User: The target is large ribosomal subunit protein eL38 from Panagrolaimus, and the binder is an antibody Fv.

Target sequence: MCKSRISNMPREVKEVKEFLILSRRKDAKYVTVKQNPDNVKFKLRCSKCLHTLVLKDKEKAGKFQSSLPKTLSIRYLK

Starting binder: VH: QVQLKESGPGLVAPSQSLSITCTVSGLSSTGYNMNWVRQPPGKGLEWLGMIDSNGDTLYNSTLKSRLSISKDNSKSQIFLKMNSLQTIDDARYYCVRVRVLFPREQYWGQGTLVTVSA VL: QAVVTQESALTTSPGETVTLTCRSSTGAVADDNNVNWVQEKPDHLFTGLIGAAGIRQPGVPARFSGSLIGDKAALTITGAQTEDEAIYFCALWLGHRWVFGGGTKLTVL

In silico complex, binder last:
């Protein structure tokens, strides 16, 4: 959850349900997806915060990505 | 070996409905979106819509009122239904399987030809 | 009424480098457009090449690369082969839909 903070400090979100709620906010801009050797990181850019979810199970990550709003822009990092 | 096979009616009378079935064999469909794309004769490609692994759909807005995409996971089948066909709907219809994560993969069927004639 | 524009035809020779481009009427092509490149060969054989502008699908030869150059997406074939003769389509995600370009017929002589 992004608190009403002035800084752009990244915040770790530990639960997929919480990330999904944030992704439906009106100030959600885009999600960046980075697939690493041992995890997948999802970074949700909101107006004031960057929310990060780390999933270690790549199959779960794929299912989770399908649950993000279809109109939310998704960017992929190499 | 992912294989996609479209099965459709071939010939459809104007104002009638089109139903096409895409049968997917090979790997599990988890983490994939299933898309429908058409190509009118001698023309380019038009995206029609998609259905994700959760069953949620998204449609081309210009065609949304006439389209329905659904699936039957127990049979590994994806369905396209289109109402009120006219000759402008003449095309080869393809199902396309797209992986949502890495590796980025997209597999196409060979398509099924649909002709709308009076 | 978004239009995605590609060269209608290009000719190259074996061993040469050729670049195909993909332009959008809605503005500069960017990462949010998740550009895909697809190859069509006879008869109606479609093969995915590139996703997310620059990520090669497994099994696609390394001579194929995708990039964003200026306001356009580009597919570059470095050292073209005769088997690369085909029609190439780009597709752009434009918010709520995929829009395909008209396709580029590449001839390799």
């Amino acid at each position: 959850m992004c608190k009403s903070r002035i800084s752009n400090m990244p915040r770790e979100v530990k639960e997929v349900k919480e990330f999904l709620i944030l992704s439906r906010r009106k100030d959600a801009k885009y999600v960046t997806v980075k697939q690493n050797p041992d995890n997948v990181k999802f970074k949700l850019r909101c107006s004031k915060c960057l929310h990060t979810l780390v999933l270690k199970d790549k199959e779960k990550a794929g299912k989770f990505q399908s649950s993000l709003p279809k109109t939310l822009s998704i960017r992929y990092l190499k | 070996q992912v294989q996609l096979k479209e099965s459709g009616p071939g010939l459809v009378a104007p104002s009638q409905s089109l139903s096409i079935t895409c049968t997917v064999s090979g790997l599990s469909s988890t983490g994939y979106n299933m898309n429908w794309v058409r190509q009118p004769p001698g023309k380019g490609l038009e995206w029609l819509g998609m259905i994700d692994s959760n069953g949620d759909t998204l449609y081309n807005s210009t065609l949304k009122s006439r389209l329905s995409i659904s699936k039957d996971n127990s049979k590994s089948q994806i369905f396209l239904k289109m109402n009120s066909l006219q000759t402008i709907d003449d095309a080869r219809y393809y199902c396309v399987r797209v992986r949502v994560l890495f590796p980025r993969e997209q597999y196409w069927g060979q398509g099924t030809l649909v002709t709308v004639s009076a | 009424q978004a239009v995605v524009t590609q060269e209608s035809a290009l000719t190259t020779s074996p061993g040469e480098t050729v670049t195909l481009t993909c332009r959008s009427s809605t503005g500069a092509v960017a990462d949010d457009n998740n550009v895909n490149w697809v190859q069509e060969k006879p008869d109606h054989l479609f093969t995915g090449l590139i996703g997310a502008a620059g990520i090669r699908q497994p099994g696609v030869p390394a001579r194929f690369s995708g990039s964003l150059i200026g306001d356009k997406a580009a597919l570059t074939i470095t050292g073209a082969q005769t088997e690369d003769e085909a029609i190439y389509f780009c597709a752009l995600w434009l918010g709520h839909r995929w829009v395909f370009g008209g396709g580029t017929k590449l001839t390799v002589l």

Where is the site?

Advisor: It spans a helix (Lys58 to Ser67), strands carrying Gln35, Arg75 and Tyr76, and loop residues including Lys70 and Lys78. Nothing here is synthesized or tested; structures and binding effects are all predictions. H: and L: mark the binder's heavy and light chains, each numbered sequentially; unprefixed residues are the target's.

User: Consider H:Thr30Ser with L:Gly95Ser. The threonine rests against Lys63, and the glycine grazes Thr71. Does this raise, lower or preserve binding?

Advisor: It preserves predicted binding, so the starting design remains the running best. H:Ser30 adds hydrogen bonds to Glu59, while L:Ser95 holds no lasting contact. Those bonds may gain little over bonding to water.

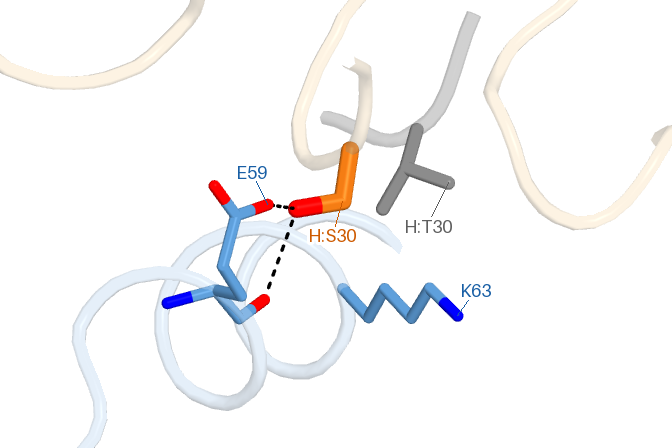
H:Thr30Ser beside Glu59 and Lys63, with the old side chain gray, the new one orange and target residues blue. Dashes in these pictures mark polar contacts in a single prediction; the description keeps to bonds found in a majority of the models.

User: Suppose the running best acquires L:Ile55Tyr and L:Gly95Lys. The isoleucine has no stable contact, and the glycine grazes Thr71. Which way would binding move?

Advisor: Most likely far upward, and both replacements carry forward. L:Tyr55, in CDR-L2, hydrogen-bonds to the backbone of Tyr76 and Lys78 and lies against Lys78, which H:Phe102 now also touches. L:Lys95 only brushes Lys70. The tyrosine's reach and hydroxyl plausibly help, though its effect is not isolated.

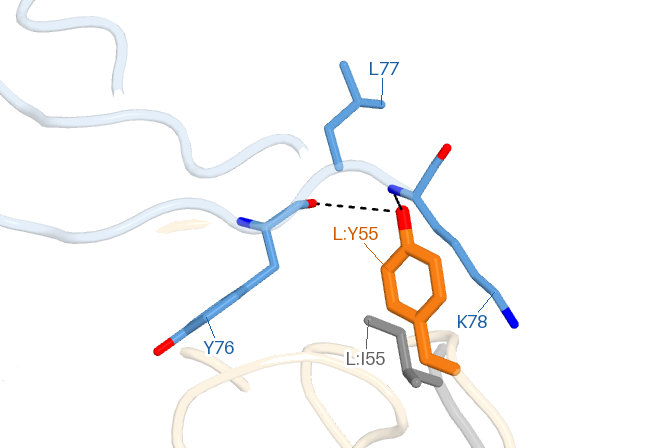
L:Ile55Tyr with Tyr76, Leu77 and Lys78.

User: H:Leu101 touches Val40, Ala61 and Gly62; L:Asn34 hydrogen-bonds to the Ile74 backbone and touches Tyr76. How do H:Leu101Phe and L:Asn34Tyr alter the interaction?

Advisor: The predicted interaction is greatly diminished, and the mutant has no reliable placement. Either ring could crowd a close-fitting spot.

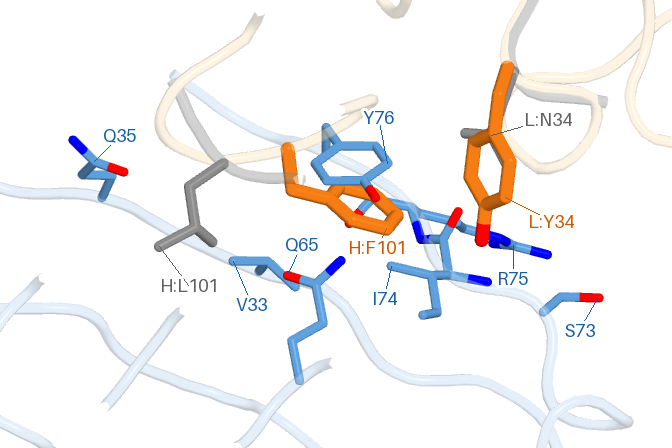
H:Leu101Phe and L:Asn34Tyr overlaid on the earlier design's pose, near Gln35, Gln65, Ile74 and Tyr76.

User: H:Arg104, in CDR-H3, leans on Tyr76. Is H:Arg104Leu likely to reinforce the interaction?

Advisor: Yes, likely reinforced, and this mutant becomes the running best. Leucine keeps the Tyr76 contact, although the H:Thr30 bond to Glu59 and the H:Val100 contact with Gly62 disappear. A compact, nonpolar side chain may cover the ring without bringing positive charge to a lysine-rich target.

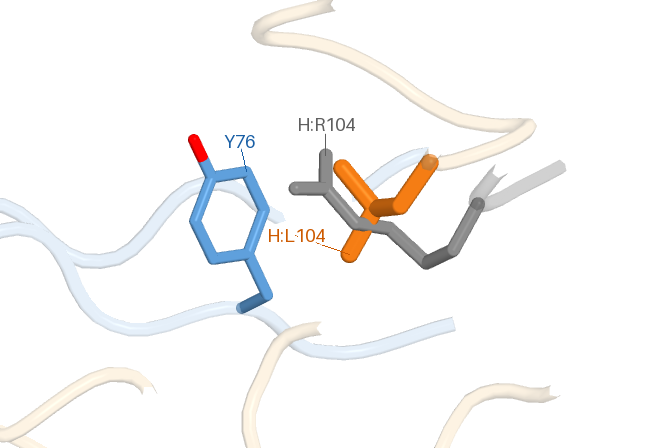
H:Arg104Leu with Tyr76.

User: H:Leu104 touches Tyr76, while L:Asp32 touches Ser73 and forms a salt bridge with Arg75. Tag H:Leu104Tyr plus L:Asp32Gln as better, worse or a tie.

Advisor: Far worse in prediction, with no dependable binding position. Glutamine lacks the charge for that salt bridge, and tyrosine may be too bulky; either could be responsible.

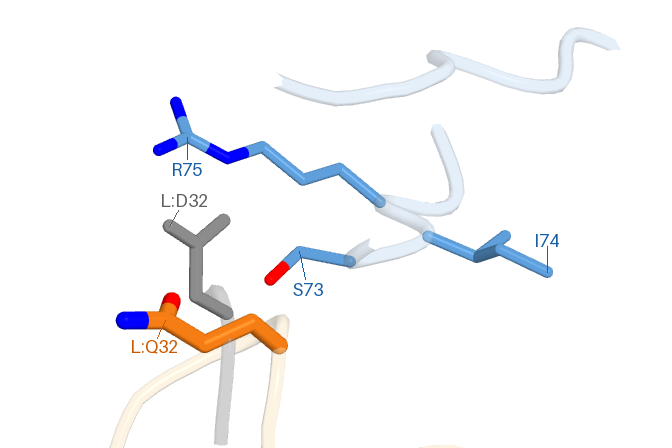
L:Asp32Gln with Ser73, Ile74 and Arg75.

User: Consider H:Val100Ile with H:Phe102Lys. The valine touches Gln65 and makes backbone hydrogen bonds to Gln65 and Tyr76. The phenylalanine makes one to Gln35 and contacts Gln35, Tyr76, Leu77 and Lys78. Is binding raised, lowered or preserved?

Advisor: Predicted binding is lowered. H:Ile100 keeps the valine's contacts. H:Lys102 holds Gln35 and bonds to the Leu77 backbone, but loses the ring's other packing, and L:Tyr55 no longer lies against Lys78. Losing that broad aromatic surface is the likelier cause.

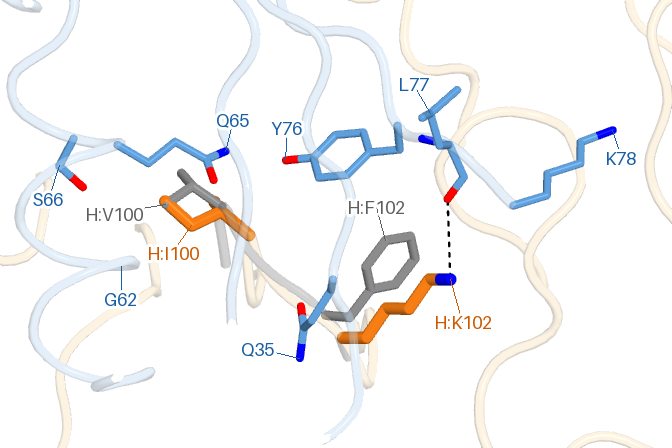
H:Phe102Lys and H:Val100Ile with Gln35, Gln65, Tyr76, Leu77 and Lys78.

User: In CDR-H2, H:Ser53 skims Ser66 and H:Leu58 rests against Lys70. With H:Ser53Lys and H:Leu58Asp, where would binding move?

Advisor: Most likely far downward; how the mutant sits is uncertain. The new lysine may repel Lys63, and aspartate gives up a nonpolar surface for Lys70's long side chain.

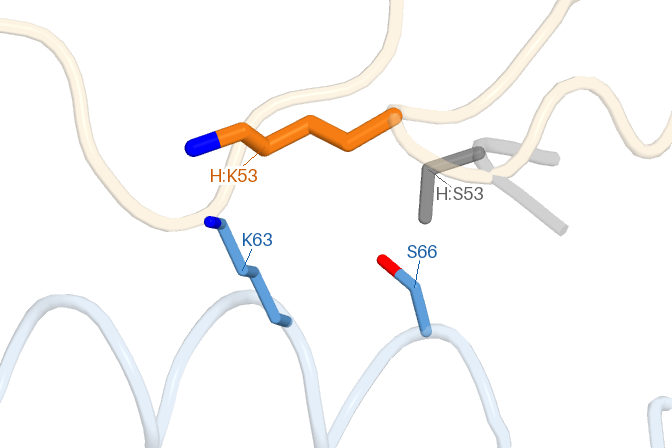
H:Ser53Lys with Lys63 and Ser66.

User: H:Leu101 contacts Ala61, Gly62 and Gln65; L:Asp32 touches Ser73 and pairs with Arg75. State the effect of H:Leu101Asp with L:Asp32Glu.

Advisor: The modelled interaction is sharply diminished, with no trustworthy arrangement. Burying a charge against the helix is probably costly, though the longer glutamate could also misalign the salt bridge.

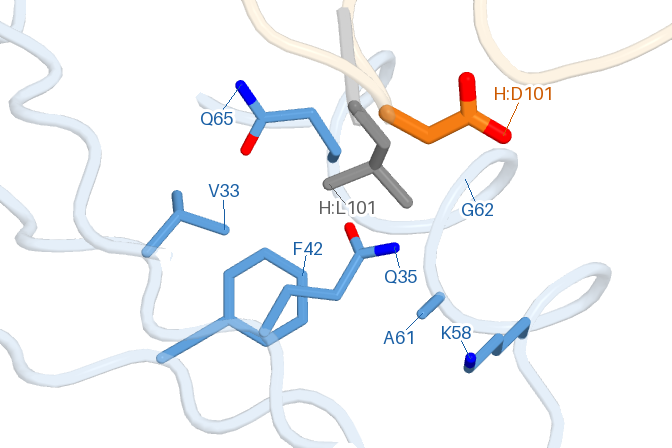
H:Leu101Asp overlaid on the earlier design's pose, near Ala61, Gly62 and Gln65.

User: H:Ser53 skims Ser66; H:Val100 touches Gln65 and bonds through its backbone to Gln65 and Tyr76. Are H:Ser53Ile and H:Val100Ile likely to reinforce the interaction?

Advisor: Yes, likely reinforced, and both join the running best. H:Ile53 settles against Lys63, perhaps using its hydrocarbon stretch, while H:Ile100 keeps the same contacts. H:Asn54 gains a hydrogen bond to the Lys63 backbone, and L:Asp32 one to Ser73. H:Thr30 lets go of Lys63, and H:Leu101 of Gly62.

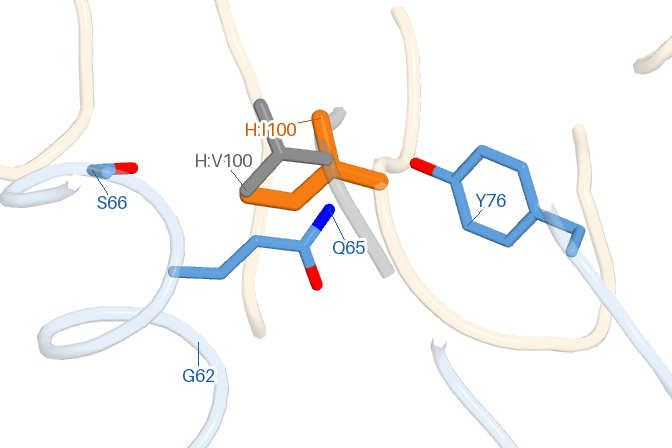
H:Val100Ile with Gly62, Gln65, Ser66 and Tyr76.

User: H:Asn54 hydrogen-bonds to Ser67 and the Lys63 backbone; H:Ile100 touches Gln65 and makes those backbone bonds. Is H:Asn54Phe plus H:Ile100Leu better, worse or a tie?

Advisor: Predicted to be much worse. H:Phe54 contacts Lys63, Ser66 and Ser67 but forms neither hydrogen bond. H:Leu100 keeps its backbone bonds while shifting its packing to Ser66, and L:Asp32 loses its Ser73 bond. The missing polar contacts or leucine's different branching may be responsible.

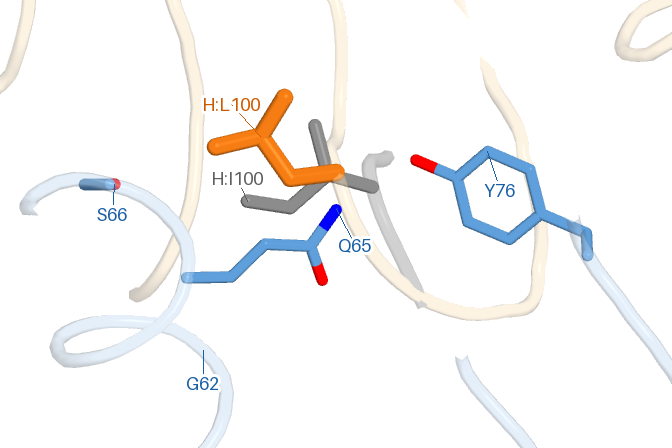
H:Ile100Leu with Gly62, Gln65, Ser66 and Tyr76.

User: Consider L:Asp31Glu with L:His96Asn, where the old residues touch Arg75 and Thr71, respectively. Does binding rise, fall or hold?

Advisor: It is expected to hold, so neither is kept. L:Glu31 still meets Arg75, L:Asn96 only grazes Thr71, and H:Met50 picks up Lys70. Preserving the negative charge may suffice beside Arg75.

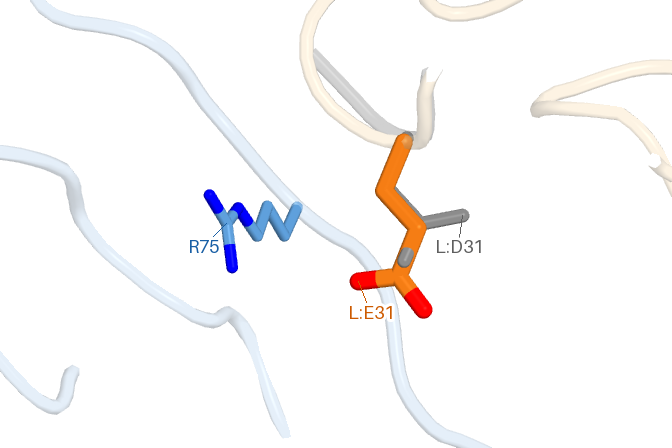
L:Asp31Glu with Arg75.

User: H:Leu58 rests against Lys70. If the running best acquires H:Leu58Val, which way would binding move?

Advisor: Probably nowhere, and leucine stays. Valine still reaches Lys70, suggesting that a smaller nonpolar side chain is enough.

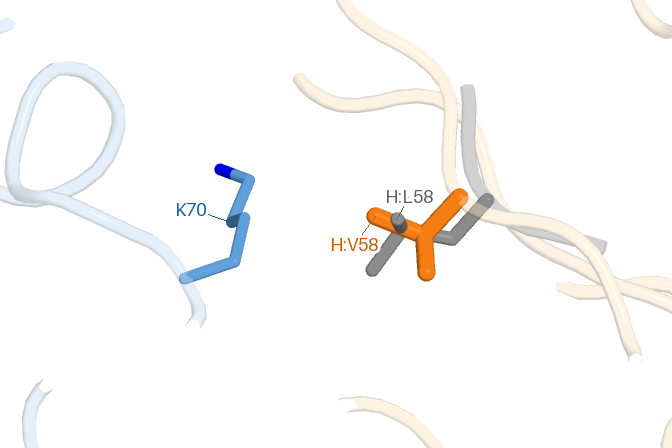
H:Leu58Val with Lys70.

User: H:Gly31 brushes Gly62; L:Asn34 bonds to the Ile74 backbone and touches Tyr76. How do H:Gly31Ser and L:Asn34Val alter the interaction?

Advisor: The computed interaction is greatly diminished. H:Ser31 meets Gly62, but L:Val34 has no lasting contact. L:Asn33 picks up Arg75 and Tyr76, while L:Asp31 loses Arg75, L:Asp32 its Ser73 bond, and H:Leu58 Lys70. Both mutants lacking L:Asn34 fare badly, suggesting its small amide anchors the strand, though neither isolates it.

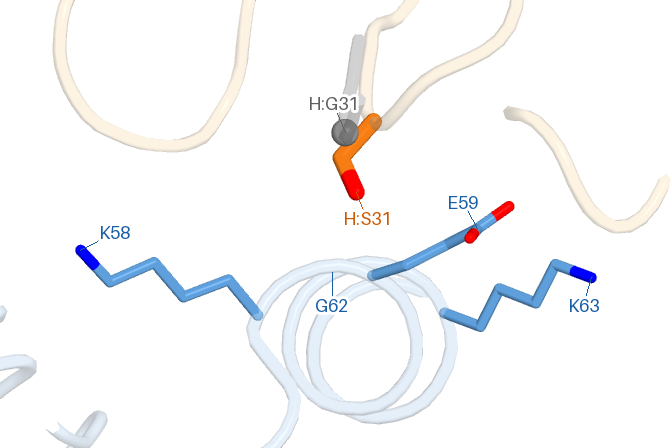
H:Gly31Ser with Lys58, Glu59, Gly62 and Lys63.

User: H:Asn33 grazes Ser66; H:Ile100 touches Gln65 and bonds to Gln65 and Tyr76. Are H:Asn33Asp and H:Ile100Val likely to reinforce the interaction?

Advisor: No, it is likely left as is, and the running best stands. Both positions keep their contacts, while H:Ser29 gains Glu59 and H:Leu101 regains Gly62. Valine and isoleucine seem interchangeable, hinting that H:Ile53 drove the earlier gain.

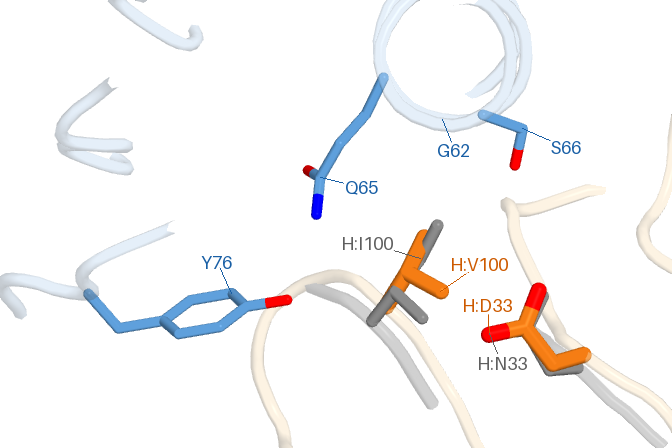
H:Ile100Val and H:Asn33Asp with Gly62, Gln65, Ser66 and Tyr76.

User: H:Thr30 skims Glu59, and H:Leu104 leans on Tyr76. Tag H:Thr30Tyr plus H:Leu104Glu as better, worse or a tie.

Advisor: Far worse, as modelled. H:Tyr30 rests against Glu59, but H:Glu104 leaves Tyr76, H:Phe102 loses Leu77 and Lys78, and H:Asp52 loses Ser66. A carboxylate probably covers the ring poorly, though the new tyrosine may share the blame.

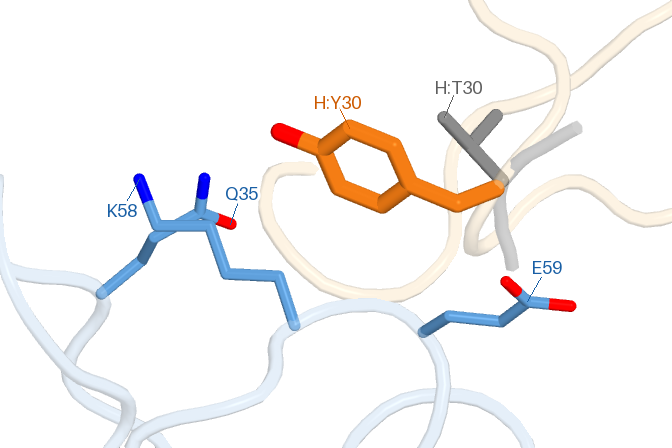
H:Thr30Tyr with Gln35, Lys58 and Glu59.

User: Consider H:Asp52Ser with H:Leu101Asp. The aspartate touches Ser66 and forms a salt bridge with Lys70; the leucine touches Ala61. Is binding raised, lowered or preserved?

Advisor: Predicted binding is lowered steeply, and no convincing complex emerges. Serine cannot form the salt bridge, and aspartate again puts charge in a nonpolar spot; their effects cannot be separated.

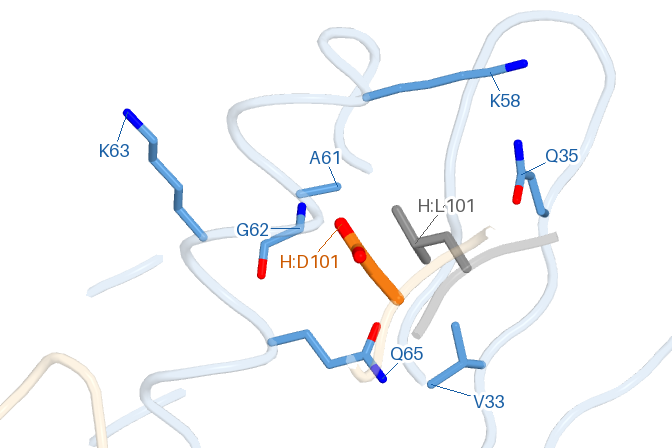
H:Leu101Asp with Ala61, Gly62, Lys63 and Gln65.

User: Which design is best overall?

Advisor: The one carrying H:Ser53Ile, H:Val100Ile, H:Arg104Leu, L:Ile55Tyr and L:Gly95Lys. It is predicted to bind far better than the start, with a confidently modelled interface.

Its sequence: VH: QVQLKESGPGLVAPSQSLSITCTVSGLSSTGYNMNWVRQPPGKGLEWLGMIDINGDTLYNSTLKSRLSISKDNSKSQIFLKMNSLQTIDDARYYCVRVRILFPLEQYWGQGTLVTVSA VL: QAVVTQESALTTSPGETVTLTCRSSTGAVADDNNVNWVQEKPDHLFTGLIGAAGYRQPGVPARFSGSLIGDKAALTITGAQTEDEAIYFCALWLKHRWVFGGGTKLTVL

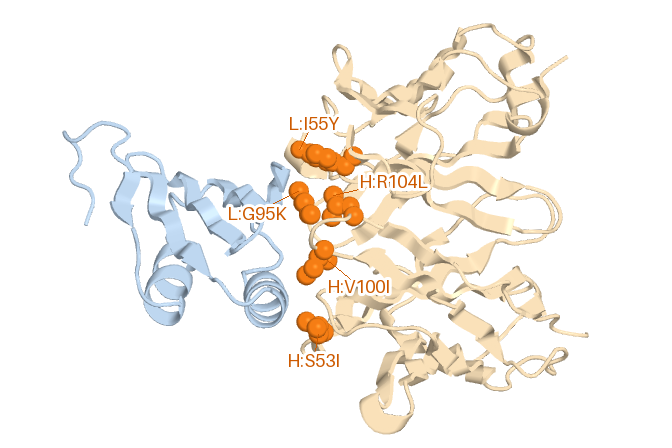
The whole final complex, with the target pale blue, the binder pale orange and side chains that differ from the start as orange spheres.

User: What does this target want from a binder?

Advisor: The predictions favor a nonpolar CDR-H3: isoleucine or valine at H:100 against Gln65, H:Leu101 against Ala61, aromatic H:Phe102 across Gln35 and Tyr76 to Lys78, and H:Leu104 on Tyr76. They also favor nonpolar side chains at H:53 and H:58 against Lys63 and Lys70.

Around these, they favor H:Asp52 and L:Asp32 pairing with Lys70 and Arg75, and hydrogen bonds from H:Asn54 to the helix and from L:Asn34 and L:Tyr55 to the backbone between Ile74 and Lys78.

They disfavor charges at the nonpolar positions, larger rings at H:101 or H:104, and replacing those aspartates or asparagines, although these warnings rest mostly on paired replacements.